Reshaping a minibinder against a DUF309 protein

The target is a DUF309 domain-containing protein from a Marinimicrobia bacterium, and the starting design is a helical minibinder of 69 residues.

Target sequence: MKISLTKGSQKSDPFLFMLESVNEFEYFDKGIRYFNANQYKQAHKEWEILWKLIGNHPRRNGLKVFLQLTGIYQNIQLEKWDAVRYGIRIAGLRLCENITMIKALVEVASIERFLSVYVEKKISLKAFDELQIQRKWGRVHKDLGTK

Starting design: FEMSEFLREAVAYLKANPDHLDEDEIEEIVEDVFDDNVDEDDPEYTRDVRKLLRETWEEVMAEKEEAEA

The binder lies against a mostly helical face of the target. On its first helix, Phe6, Glu9, Ala10 and Tyr13 surround target Tyr86, while Ala12 rests against target Asp82 and Ala83. In the loop that follows, His20 touches target His44. The second helix is acidic, with Asp32 and Asp36 forming salt bridges to target Lys64 and Arg94.

All structures and changes in binding here come from computation, not experiment. Each trial modifies the best design so far, called the parent sequence, and residues belong to the binder unless marked as the target's.

Problem: What does L14F+H20L do to the starting design?

Solution: The pair is predicted to be very harmful, and the model can no longer place the binder reliably. Leu14, in the first helix, has no lasting target contact to lose, whereas His20 lies against target His44. Leucine lacks histidine's ring and polar nitrogens, which may matter there, though a bulkier residue 14 could also disturb the fold.

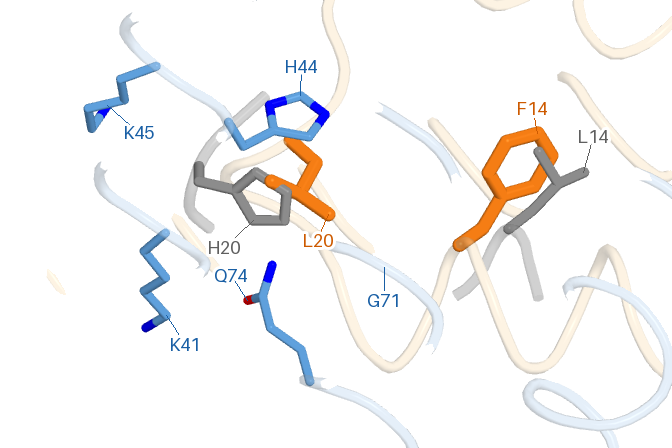
H20L and L14F on the parent's pose near target His44 and Gln74, with old side chains gray, new ones orange and target residues blue. These views use one predicted model apiece and draw its polar contacts as dashes; only those that persist from model to model count as bonds in the text.

Problem: How does A10Y+N17S+H20Y fare?

Solution: This variant is far less likely to bind, by the model, and has no dependable pose. Tyrosine keeps a ring at position 20 but is longer than histidine. At position 10 it replaces a methyl group already touching target Tyr86, so crowding is plausible. Loop residue Asn17 only grazes the target in the parent.

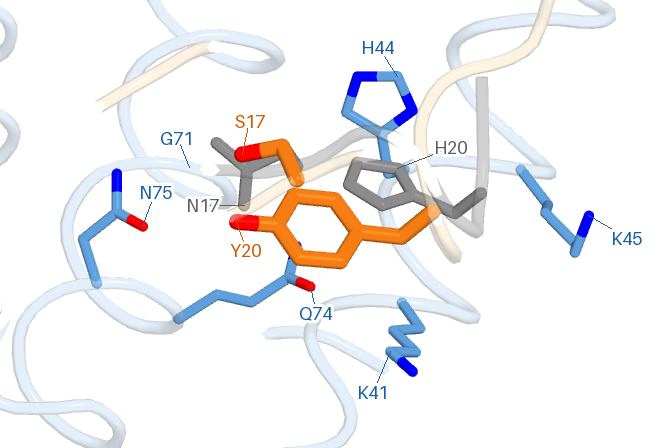
H20Y and N17S on the parent's pose, near target His44, Gln74 and Asn75.

Problem: What follows from L21M+E28N+D36T, in the loop and second helix?

Solution: The combination is computed to be strongly unfavorable, leaving the binder's position uncertain. In the parent, Glu28 leans on target Trp51, Asp36 pairs with target Arg94, and Leu21 just brushes target His44. Removing negative charge from a helix that faces lysine and arginine could be costly, and neither asparagine nor threonine favors a helix.

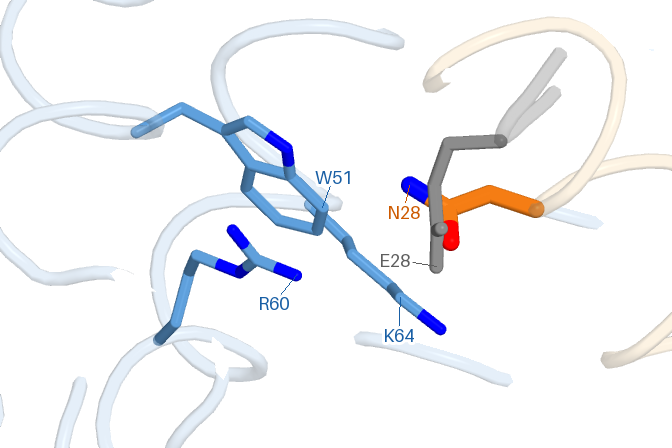
E28N on the parent's pose, with target Trp51, Arg60 and Lys64.

Problem: What is the effect of L21S+V33W?

Solution: The predicted harm is large, with no trustworthy complex. Leu21 and Val33 make only glancing contact with target His44 and Tyr86, respectively, so the interface explains little. Shrinking one hydrophobic residue and greatly enlarging another might upset the binder's own packing.

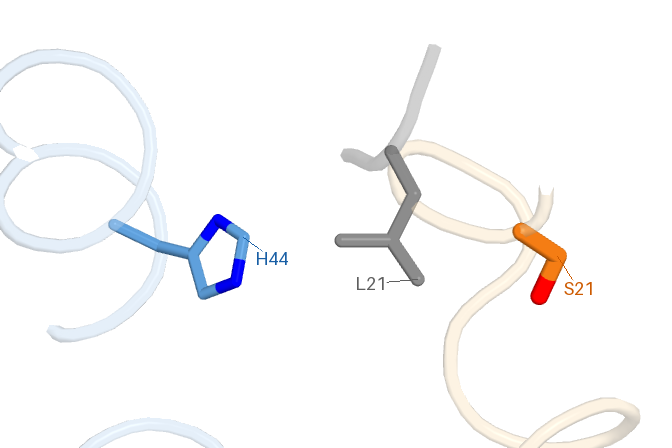
L21S on the parent's pose, beside target His44.

Problem: How does the model respond to E9K+H20F+V33L?

Solution: It finds the variant much less likely to bind and settles on no clear pose. Glu9 sits between opposite charges, close to target Asp82 and paired with target Arg85. Lysine would swap repulsion from one for repulsion from the other. His20 and Val33 change too, so the charge reversal cannot be singled out.

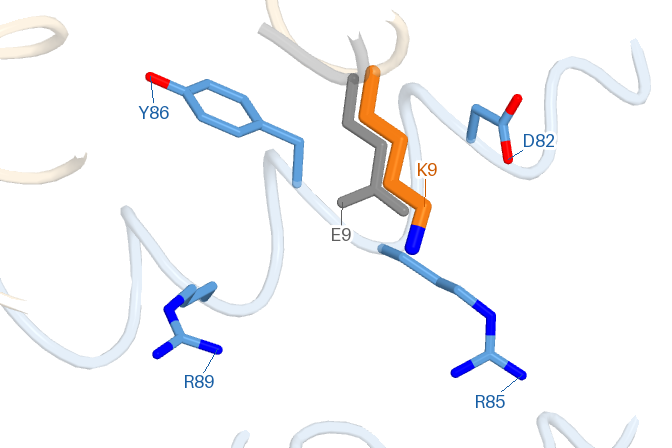
E9K with target Asp82, Arg85, Tyr86 and Arg89.

Problem: Where does A12V+D22E lead?

Solution: These substitutions are computed to be highly unfavorable, and the pose becomes unreliable. Ala12 fits against target Asp82 and Ala83, where branched valine may lack room. In the loop, Asp22 pairs with target Lys52 but also lies near target Glu48, so a longer acid could shift that balance.

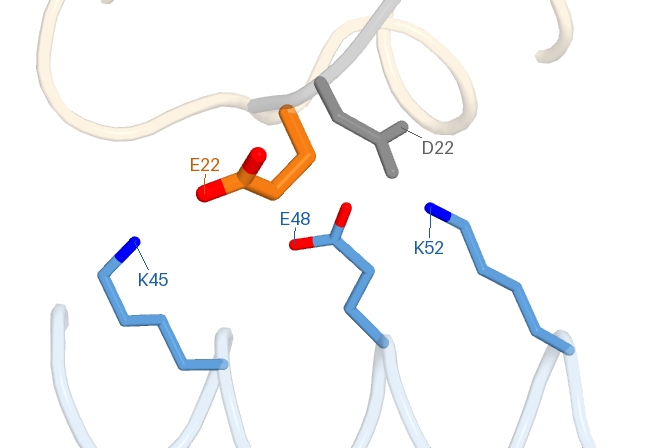
D22E on the parent's pose, near target Lys45, Glu48 and Lys52.

Problem: What happens with A16V+H20I+D36E?

Solution: The set is predicted to be very harmful, with no convincing placement. Valine adds bulk where loop residue Ala16 skims target Asn75, Leu78, Lys80 and Ala83. Isoleucine removes the ring beside target His44, and glutamate lengthens the acid that meets target Arg94. Any of these could be responsible.

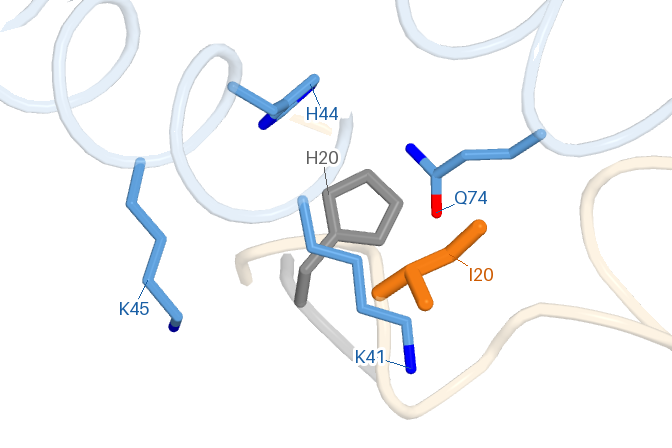
H20I on the parent's pose, near target Lys41, His44 and Gln74.

Problem: How does H20L+N37W compare with the parent?

Solution: It is less likely to bind, by the model, and again lacks a dependable pose. Tryptophan is a large replacement for Asn37, which only fringes target Tyr86 from the second helix. Leucine, tyrosine, phenylalanine and isoleucine have now all accompanied losses at position 20. That suggests histidine suits the spot, although each came with other substitutions.

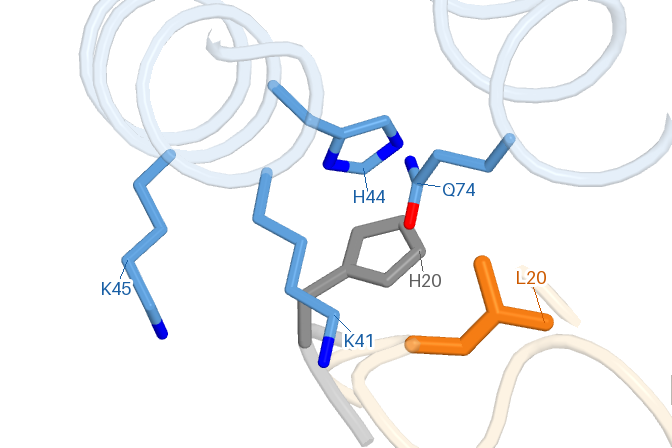
H20L on the parent's pose, near target His44, Lys45 and Gln74.

Problem: What does E5L+E25Y bring?

Solution: The pair is predicted to be helpful and becomes the parent sequence. Glu25, in the second helix, hydrogen-bonds to target His44 but sits near the like-charged target Glu48. Tyrosine removes that repulsion and lays its ring against target His44, Trp51 and Leu67. Nearby, Glu28 gains a salt bridge to target Lys64, and Asp22 settles against target Lys52. Position 5 has no regular target contact either way, so Tyr25 is the likelier contributor, though it is not tested alone.

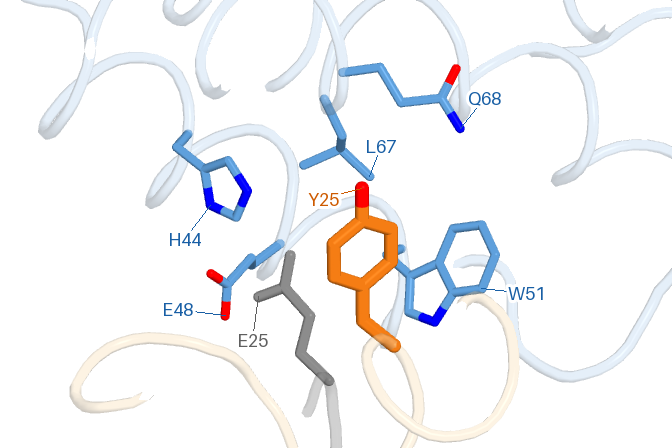
E25Y among target His44, Glu48, Trp51 and Leu67.

Problem: What comes of L5R+F6L, in the first helix?

Solution: The change is computed to be favorable, and this variant takes over as the parent sequence. Leu6 touches target Tyr86 and Arg89 just as Phe6 does, so an aromatic ring appears unnecessary there. Arg5 stays clear of the target, and Asp22 loses its packing against target Lys52. The contacts do not explain the gain, though arginine may suit an exposed position better than leucine.

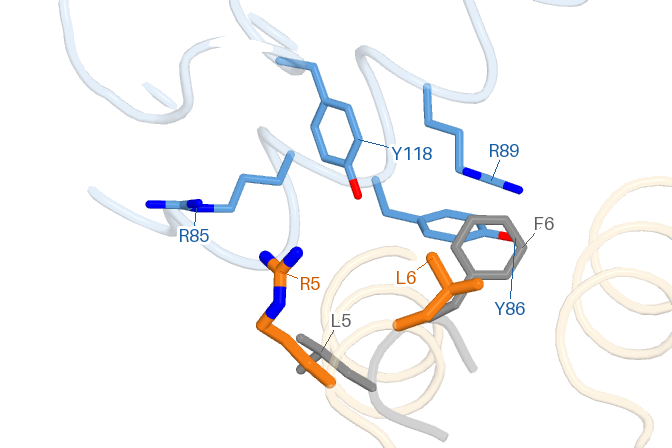
F6L and L5R near target Arg85, Tyr86 and Arg89.

Problem: How does Y13W+L21W perform?

Solution: The variant is less likely to bind, by the model, and is set aside. Trp13 keeps tyrosine's contacts with target Ala83, Tyr86 and Gly87 and extends to target Gln68, Gly71, Ile72 and Ile90. However, Trp21 gives up the contact with target Glu48 that Leu21 makes in this parent, and Tyr25 parts from target Trp51. A wider footprint in one place may come at the cost of fit elsewhere.

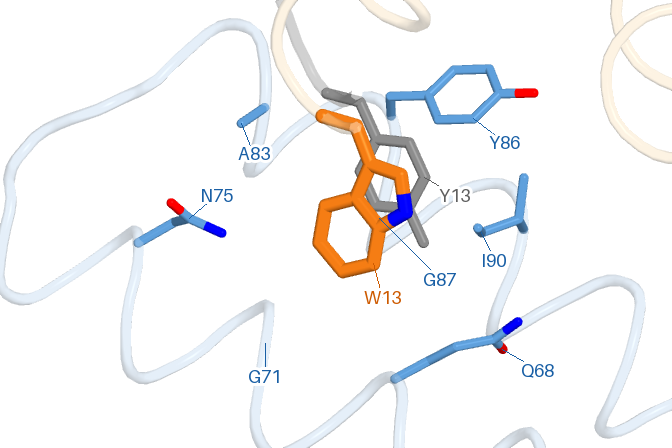
Y13W with target Gln68, Gly71, Ala83, Tyr86, Gly87 and Ile90.

Problem: What is the result of E9N+Y13A?

Solution: A strongly harmful effect is predicted, and no reliable pose emerges. In this parent, Glu9 lies along target Asp82, Arg85 and Tyr86 and hydrogen-bonds to target Tyr118, which shorter asparagine may not reach. Alanine strips away the ring covering target Ala83, Tyr86 and Gly87. Together they probably hollow out the first helix's main patch.

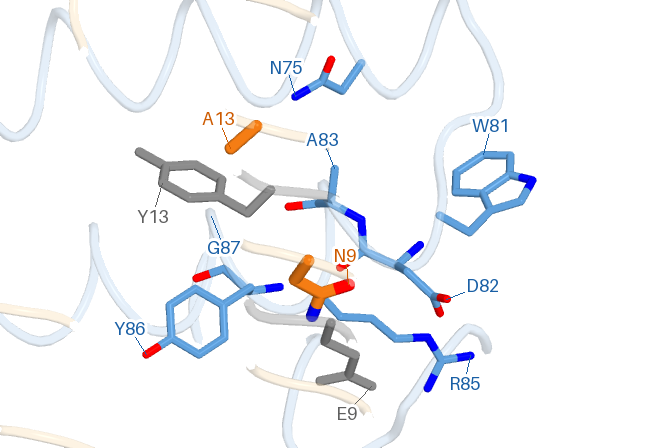
E9N and Y13A on the parent's pose, with target Asp82, Ala83, Arg85, Tyr86 and Gly87.

Problem: What does L21V+D36L change?

Solution: It is computed to be very unfavorable. Val21 preserves the contact with target Glu48. Asp36, which in this parent hydrogen-bonds to target Tyr86 and pairs with target Arg89, gives way to a leucine touching target Ile90 and Leu93. The new hydrophobic contacts seem a poor trade for the polar ones, though valine may share the blame.

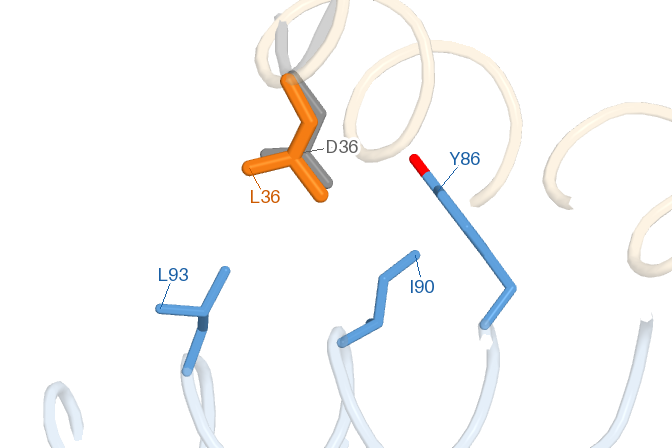
D36L near target Tyr86, Ile90 and Leu93, with the old binder laid onto the new pose.

Problem: How does A10L+A12S+Y25L turn out?

Solution: The binder is far less likely to bind, by the model, and cannot be positioned with confidence. Leu10 may crowd target Tyr86, as suspected for tyrosine at that position. Ser12 puts a weaker helix former beside target Asp82, and Leu25 removes the ring resting on target Trp51. Their separate effects are unknown.

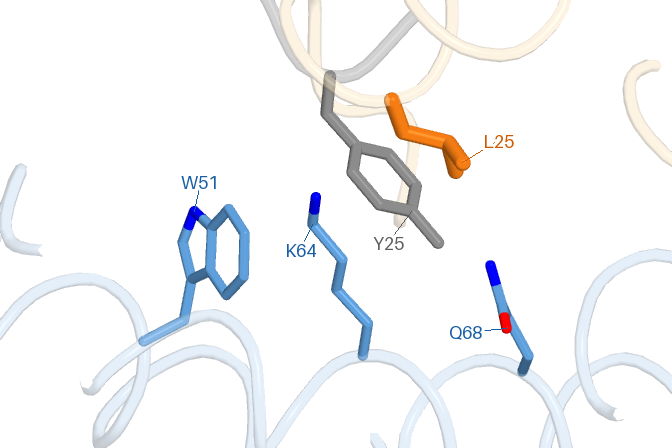
Y25L on the parent's pose, near target Trp51, Lys64 and Gln68.

Problem: What do the substitutions R8T+L21S+D36E do?

Solution: They are predicted to be severely harmful, leaving the pose unresolved. Arg8 has no persistent target contact here, but threonine could weaken the first helix. Serine removes most of the side chain touching target Glu48. Glu36 keeps its charge but may overshoot the geometry that aspartate finds with target Tyr86 and Arg89.

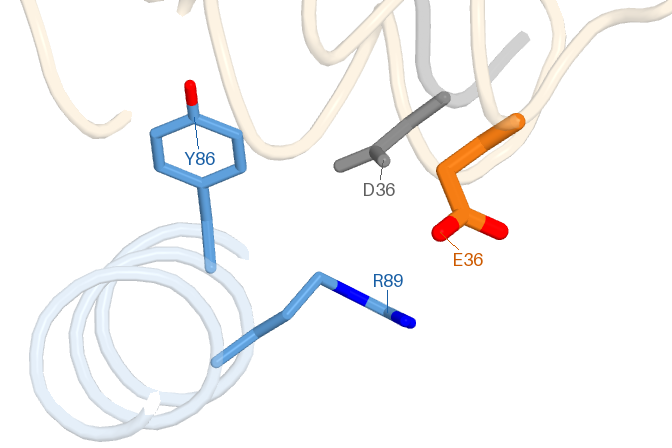
D36E beside target Tyr86 and Arg89.

Problem: What is the effect of E2I+Y25E+E28R?

Solution: The variant is more likely to bind, by the model, and becomes the parent sequence. The binder shifts, so the restored Glu25 finds new partners, leaving target Trp51 for salt bridges with target Lys64 and Arg94. Arg28 gives up glutamate's pairing with target Lys64 and pairs with target Glu97, while lying against the like-charged target Arg94. Elsewhere, Arg8 gains a salt bridge to target Asp82, Asp22 gains one to target Lys64, and Ile29 meets target Tyr86. Ile2, near the chain's start, stays off the interface. Better charge matching in the new pose is a plausible cause, but no single substitution can take the credit.

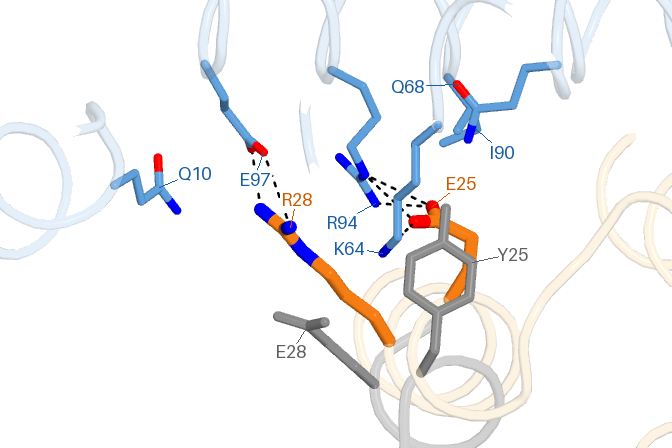
Y25E and E28R near target Lys64, Arg94 and Glu97, with the old binder laid onto the new pose.

Problem: What happens with R28E+E66A?

Solution: The pair is computed to be strongly unfavorable and is not kept. Glu28 forms a salt bridge with target Arg94, replacing an apparent repulsion, but the link to target Glu97 disappears. Asp22 also loses its hold on target Trp51 and Lys64. Position 66, in the third helix, is away from the interface in both designs, which points toward position 28 without proving it. Earlier parents carry Glu28, so any preference for arginine probably depends on the shifted pose and its neighbors.

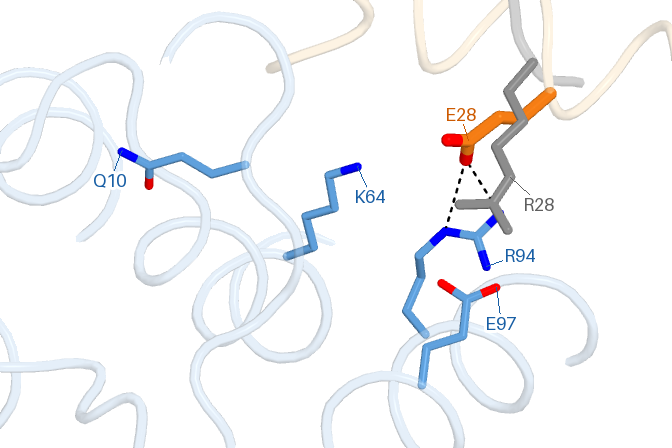
R28E with target Lys64, Arg94 and Glu97.

The best design overall comes from trial 16. It differs from the start by E2I+E5R+F6L+E28R and is far more likely to bind, by the model, with a confidently predicted interface.

Final design: FIMSRLLREAVAYLKANPDHLDEDEIERIVEDVFDDNVDEDDPEYTRDVRKLLRETWEEVMAEKEEAEA

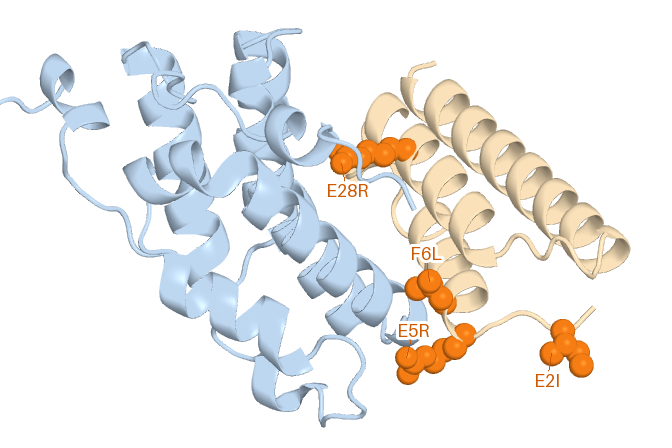
The whole final complex, with the target pale blue, the binder pale orange and side chains that differ from the start as orange spheres.

The predictions favor a binder that wraps target Tyr86 with leucine at position 6, a small alanine at 10, tyrosine at 13 and isoleucine at 29. Beside them, Ala12 fits against target Asp82 and Ala83, while Arg8 and Glu9 complement target Asp82 and Arg85. In the loop, the preferred residues are histidine at 20, against target His44 and Gly71, and leucine at 21. Acids at 22 and 25 meet target Lys64, the latter also reaching target Arg94, and arginine at 28 reaches target Glu97.

The predictions disfavor variants that enlarge Ala10 or Ala12, replace His20 or Leu21, resize Tyr13, remove the acid at 9, or put an acid back at 28 in the final pose. Aspartate is also the safer choice at 36, although it is not among the final design's main contacts. Because every trial combines substitutions, these preferences are inferences about individual positions.